The target is a cytochrome c from Burkholderiales, and the site is a largely helical surface with adjoining loops.

Target sequence: MRRNKTARGQRGLAALFLLTALSLSVEANAQAGREKAAQCFTCHGADGIAKTPDAPNLAGQNEAYLVKAINDYKSGARKHEIMAMMTRNLSAAEIGQLAAYYSRIEIVVKVP

The binder is an antibody Fv with a heavy chain (HC) and a light chain (LC), each numbered sequentially.

Starting sequences: VH: QVQLVQSGAEVKKPGASVKVSCKGSGYTFTYFSMHWVRQAPGQRLEWIGEIDTKNGKTKYNQKFKGRVTLTVDISASTAYMELSSLRSEDTAVYYCARHIKGAAVFLDIWGQGTLVTVSS VL: DVVMTQSPLSLPVTPGEPASISCRSSQSLLDDDGFNYLNWYLQKPGQSPQLLIYGASFRFSGVPDRFSGSGSGTDFTLKISRVEAEDVGVYYCMQSLQLPYTFGQGTKVEIK

Predicted structure:
Amino acid sequence: MRRNKTARGQRGLAALFLLTALSLSVEANAQAGREKAAQCFTCHGADGIAKTPDAPNLAGQNEAYLVKAINDYKSGARKHEIMAMMTRNLSAAEIGQLAAYYSRIEIVVKVP
Amino acid sequence: QVQLVQSGAEVKKPGASVKVSCKGSGYTFTYFSMHWVRQAPGQRLEWIGEIDTKNGKTKYNQKFKGRVTLTVDISASTAYMELSSLRSEDTAVYYCARHIKGAAVFLDIWGQGTLVTVSS
Amino acid sequence: DVVMTQSPLSLPVTPGEPASISCRSSQSLLDDDGFNYLNWYLQKPGQSPQLLIYGASFRFSGVPDRFSGSGSGTDFTLKISRVEAEDVGVYYCMQSLQLPYTFGQGTKVEIK
């Protein structure tokens, strides 16, 4: 004789497992984005505030502009020896991650 | 073409001083700090110091304890390293190398090197 | 001073074979920014040093992709996937986190 078990308990455990797995995946993806951006930190800063006189601040710049600018350096449409080197090996996904990282840095403006 | 061109080889006696020049071209000189690194025969590279080419601020390896002086002439795009009270162990090839200011130090362009020989 | 220790100090290779060079620092080179202050240089016979890798893993402009760097904190590795005759010379790691900046002993790579 087969016995029935409640499906509600198995759905509850499956839902909890899925939520936990999604949370871990989100954390891993966020860490990967920051790790990829680390190559930019020496000139543009981890906070998007430039550390070198030849580099612009990136904090809070428009995401679409950052994607375009990075692609332009990579393709050679925009010339800069160091930025061409930095962008040469970036994939489209990595470019998106870098642009998302910097564009989402919150800035606070004090107007004189 | 970005390049660093150093002055020629020097032969000195113990106790003398030497001044090596390093002329930068093909880039904005004041955007980069200038570093000096030496290599005695068969030895590892040794960092001597750094100068901010705009304001003249220096950082020195304490091993040289006031024997080294770094200077710049912005109008000539030239950095100088002077080493005084020379000893035989100061015999080495001396390199200048640049680093973009504000960033982590990585030395992207090096001069050709200047051999300084200290012998009696 | 931060002590940089390379191994091996001498590395004879056959062209086309891989090579691997280890560099260990006496202190962590990982800063609060998540950047490793570790560079690799090659000094070819009779030449001044040239930059290969900065930030432990980022290839400098013009460096062939057969060169790769890895590691974090205190342990770092430079790999050459297929050694070519032009790769002979002395390889140095350098830390640039703390004054005075210091180099490893060098690893002489030569054709056997």

At the start, target T42 lies against HC A103 and A104 of CDR-H3 and LC F35 of CDR-L1. Along a target loop, K51 forms a salt bridge with LC D33, T52 meets HC I100, and P53 and D54 meet HC Y31. LC F58 covers target A38 and Q39, while LC Y54, F60 and S61 engage the helical stretch carrying target M85, M86 and R88.

All structures and outcomes here come from computational prediction of the interface, not from measurement. Each trial mutates the incumbent, the best design so far.

## Trial 1: HC position 100

Q: Is the binder with HC I100->H weaker or stronger?

A: Neither, by prediction. In CDR-H3, histidine keeps isoleucine's contact with target T52, reaches target I82 and hydrogen-bonds to target D54. LC D33 also gains a salt bridge to target R34 and contact with target F41. These extra contacts bring no clear advantage, so the start remains the incumbent.

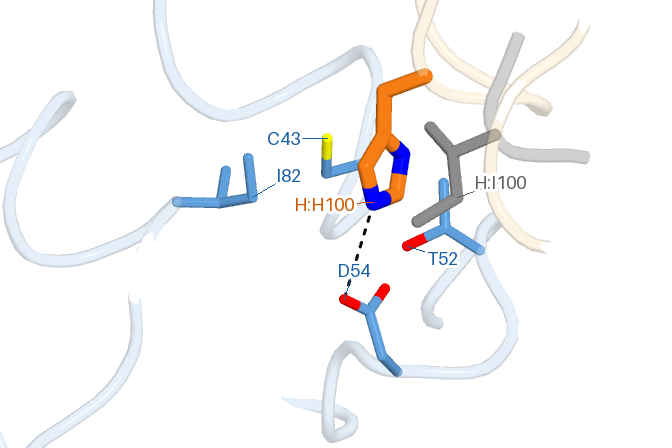
HC I100->H, with the old side chain gray, the new one orange, and target C43, T52, D54 and I82 blue. These views use one predicted model apiece and draw its polar contacts as dashes; the discussion ignores those that don't recur across predictions.

## Trial 2: HC position 101

Q: Does HC K101->Y make a better binder than the incumbent?

A: No, it is predicted to be poorer. This CDR-H3 lysine only grazes target K51, T52 and P53, and the tyrosine variant cannot be placed reliably on the target. The position may need a positive charge or a flexible side chain, and tyrosine offers neither.

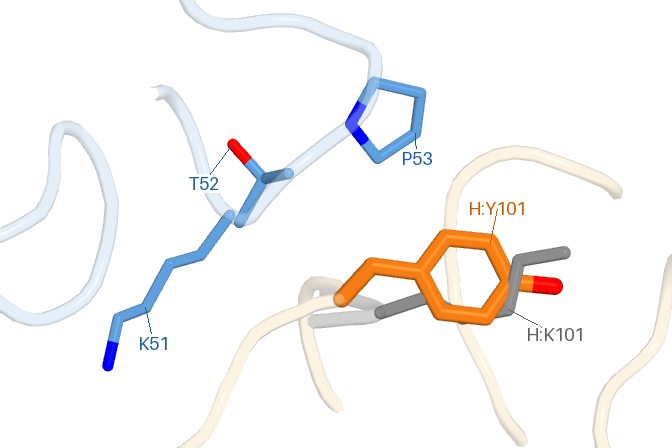
HC K101->Y laid onto the earlier design's pose, with target K51, T52 and P53.

## Trial 3: HC position 100

Q: What does HC I100->N do to binding?

A: It impairs predicted binding. Isoleucine rests against target T52, whereas asparagine yields no dependable binding arrangement. Since histidine is tolerated, polarity alone is an unlikely cause, and asparagine may offer too little packing surface.

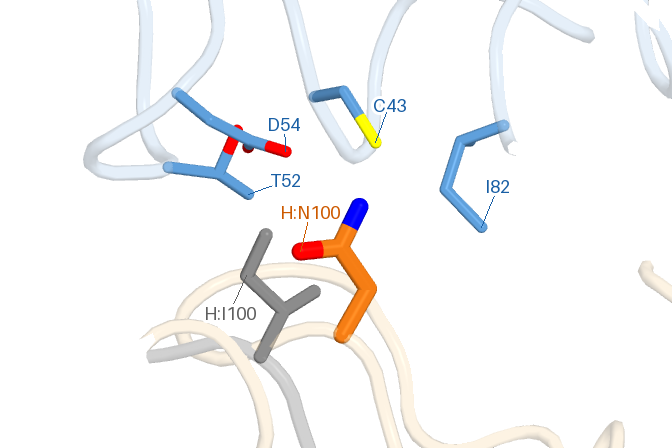
HC I100->N, with target C43, T52, D54 and I82.

## Trial 4: LC position 54

Q: After LC Y54->L, how well does the binder bind?

A: Probably less well, the prediction says. This framework tyrosine lies against target M86, and with leucine the binder's placement becomes uncertain. Aromatic rings pair well with methionine sulfur, which may be why a smaller aliphatic group falls short.

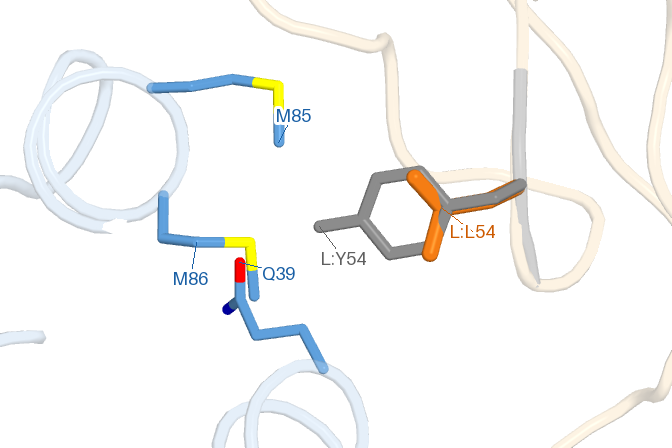
LC Y54->L laid onto the earlier design's pose, with target Q39, M85 and M86.

## Trial 5: HC position 100

Q: Is affinity lower or higher after HC I100->L?

A: Lower, as computed. No convincing complex emerges to show whether leucine keeps the contact with target T52. Leucine matches isoleucine in size but branches farther from the backbone, suggesting that shape matters here as well as bulk.

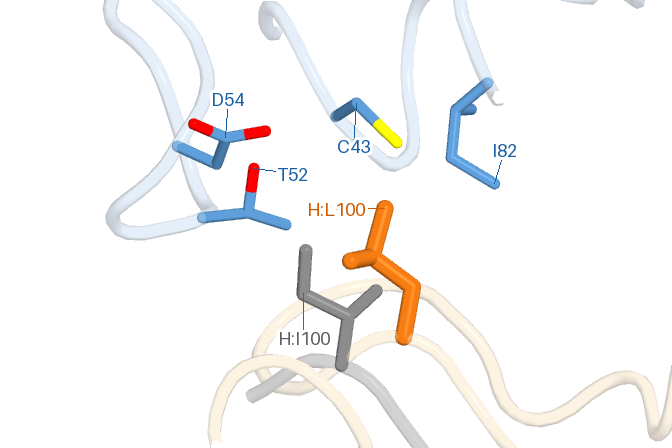
HC I100->L, with target C43, T52, D54 and I82.

## Trial 6: LC position 58

Q: Weaker or stronger: the binder with LC F58->Y?

A: Weaker, by prediction. In CDR-L2, phenylalanine sits against target A38 and Q39, while the tyrosine variant has no well-defined placement. The added hydroxyl may crowd this helix or be buried without a partner.

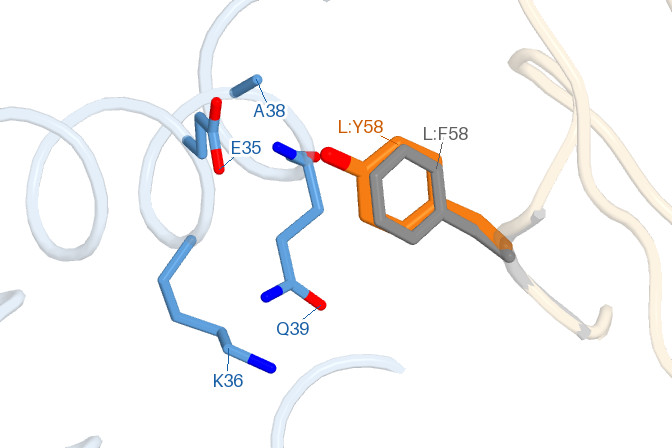
LC F58->Y laid onto the earlier design's pose, with target E35, K36, A38 and Q39.

## Trial 7: HC position 103

Q: Is the HC A103->G version a better binder than the incumbent?

A: No, it is expected to be poorer. Alanine touches target T42, and with glycine the modelled complex is unreliable. Losing the methyl group could both remove that packing and loosen CDR-H3.

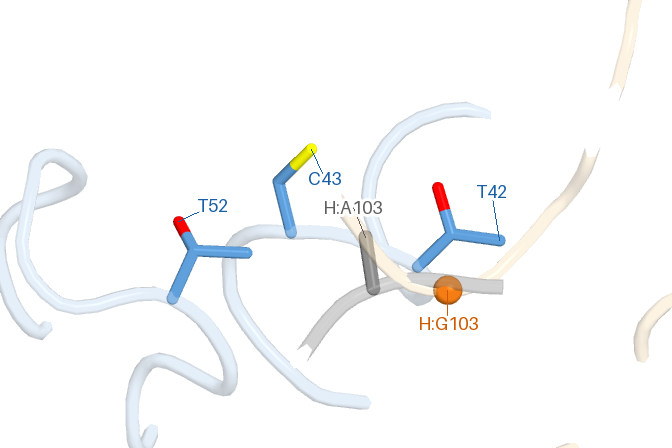
HC A103->G, with target T42, C43 and T52.

## Trial 8: HC position 104

Q: How does HC A104->Y affect binding?

A: It leaves predicted binding about unchanged. Tyrosine keeps alanine's contact with target T42, adds a backbone hydrogen bond to it and reaches target F41. The binder shifts: HC Y31 meets target E81, and HC A103 gains a backbone hydrogen bond to target T42 and contact with target K51.

In exchange, LC F35, Y54 and F58 lose their contacts with target T42, M86 and Q39, respectively. The gains and losses appear to cancel, and alanine stays.

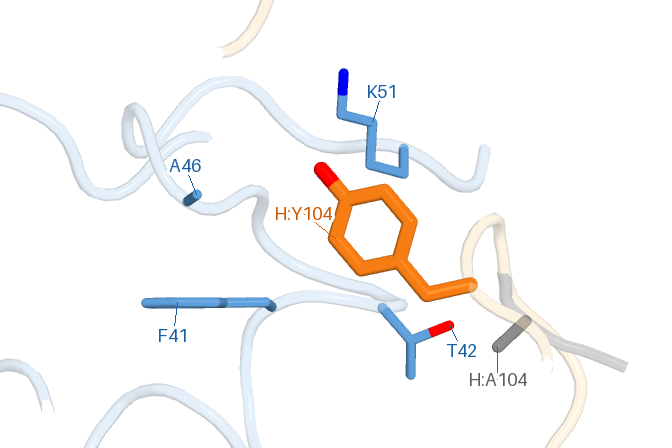
HC A104->Y, with target F41, T42, A46 and K51.

## Trial 9: LC position 58

Q: How well does the binder bind after LC F58->P?

A: Probably less well, as modelled. The ring that covers target A38 and Q39 is gone, and no trustworthy pose results. Proline also constrains the backbone, which may distort CDR-L2.

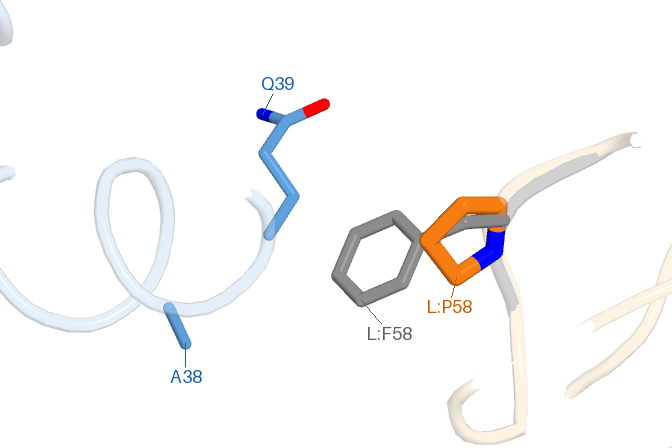
LC F58->P laid onto the earlier design's pose, with target A38 and Q39.

## Trial 10: LC position 58

Q: Is affinity lower or higher after LC F58->G?

A: Predicted affinity is lower. Glycine has no side chain to lay on target A38 and Q39, and the binding geometry is unresolved. With tyrosine and proline also losing, this patch seems to prefer a plain aromatic ring.

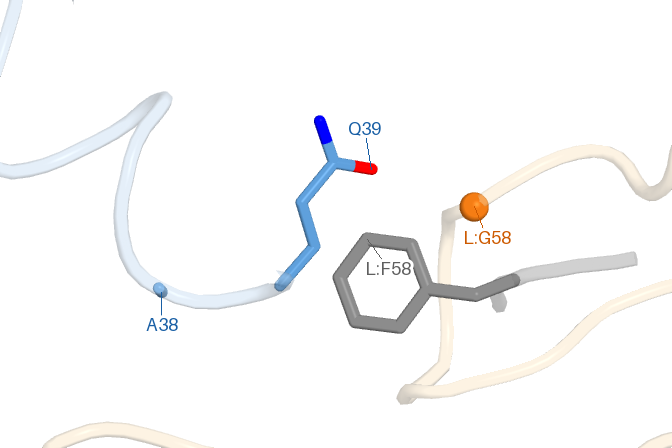
LC F58->G, with target A38 and Q39.

## Trial 11: LC position 59

Q: Does LC R59->Y make the binder weaker or stronger?

A: Weaker, as computed. This CDR-L2 arginine only brushes target N89, yet the tyrosine variant cannot be positioned with confidence. So faint a contact does not explain the loss. The start is still the incumbent.

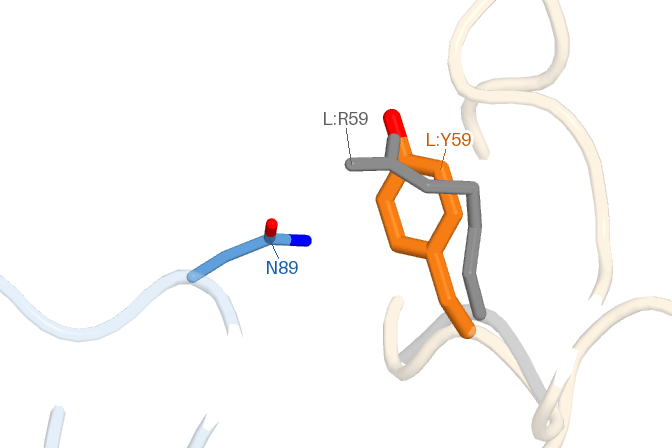
LC R59->Y laid onto the earlier design's pose, with target N89.

## Trial 12: HC position 101

Q: Is the HC K101->R version a better binder than the incumbent?

A: Yes, it is predicted to be far better, and it becomes the incumbent. Lysine skims target K51, T52 and P53, and arginine merely skims the last two. The new contacts lie elsewhere: HC I100 meets target M85, LC R59 forms a backbone hydrogen bond to target N89, and LC S61 settles against target R88.

Unlike tyrosine, arginine preserves the charge and flexibility. Its broader guanidinium group may steady CDR-H3 and so help seat both chains.

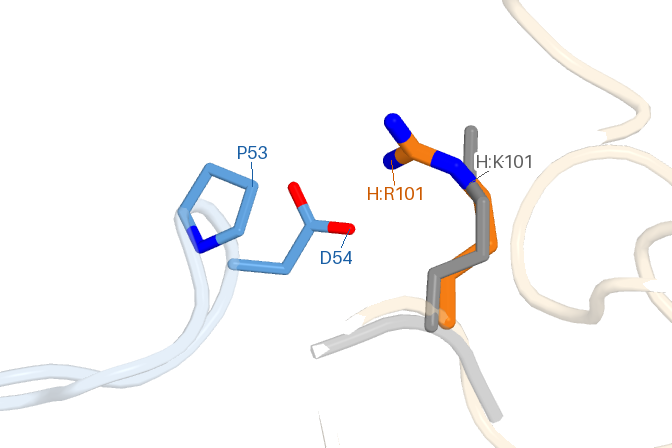
HC K101->R, with the old binder laid onto the new pose beside target P53 and D54.

## Trial 13: LC position 35

Q: What does LC F35->Y do to binding?

A: It enhances predicted binding and joins HC R101 in the incumbent. Either ring in CDR-L1 lies against target T42, and no new hydrogen bond appears, so the contacts leave the gain unexplained. The same substitution loses at LC position 58, so a hydroxyl's value evidently depends on its surroundings.

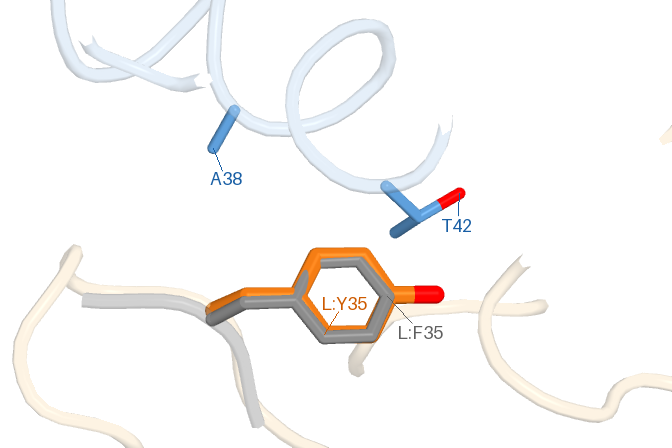
LC F35->Y, with target A38 and T42.

## Trial 14: HC position 99

Q: After HC H99->S, how well does the binder bind?

A: Probably better, by prediction, and the mutation is kept. Neither histidine nor serine makes lasting contact with the target from this CDR-H3 position, but HC A104 gains a backbone hydrogen bond to target T42. The smaller residue may let the loop settle into a more suitable shape.

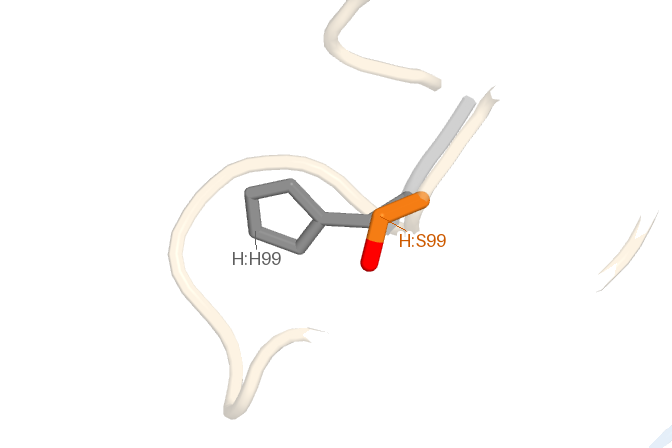
HC H99->S, with no target residue close enough to be drawn.

## The resulting design

The best design carries HC K101->R, LC F35->Y and HC H99->S. It is predicted to bind far better than the start, and its interface is modelled with confidence.

Final sequences: VH: QVQLVQSGAEVKKPGASVKVSCKGSGYTFTYFSMHWVRQAPGQRLEWIGEIDTKNGKTKYNQKFKGRVTLTVDISASTAYMELSSLRSEDTAVYYCARSIRGAAVFLDIWGQGTLVTVSS VL: DVVMTQSPLSLPVTPGEPASISCRSSQSLLDDDGYNYLNWYLQKPGQSPQLLIYGASFRFSGVPDRFSGSGSGTDFTLKISRVEAEDVGVYYCMQSLQLPYTFGQGTKVEIK

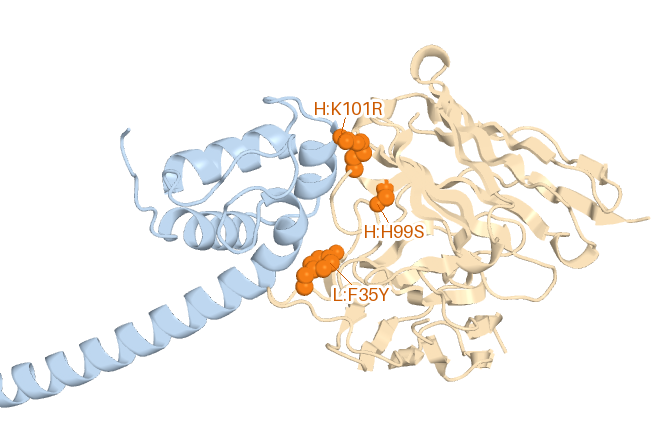
The whole final complex, with the target pale blue, the binder pale orange and the side chains that differ from the start as orange spheres.

## What this target wants

Around target T42, the predictions favor alanine at HC 103, a backbone hydrogen bond from HC A104 and tyrosine at LC 35. On the helices they favor hydrophobic, mostly aromatic side chains. LC F58 covers target A38 and Q39, LC Y54 and HC F106 meet target M86, LC F60 and HC I100 meet target M85, and HC Y31, F32 and I100 gather on target I82.

Polar contacts complete the modelled interface. LC D33 pairs with target K51, HC T28 hydrogen-bonds to target E81 and LC S61 to target R88, and LC R59 and F60 make backbone hydrogen bonds to target N89. Within CDR-H3, the predictions favor arginine at HC 101 and serine at HC 99, which apparently help indirectly.

They disfavor asparagine or leucine at HC 100, glycine at HC 103, leucine at LC 54, tyrosine at HC 101 or LC 59, and every replacement tried for LC F58. Histidine at HC 100 and tyrosine at HC 104 make new contacts without a predicted gain, so a mutation is best judged by its effect on the whole interface.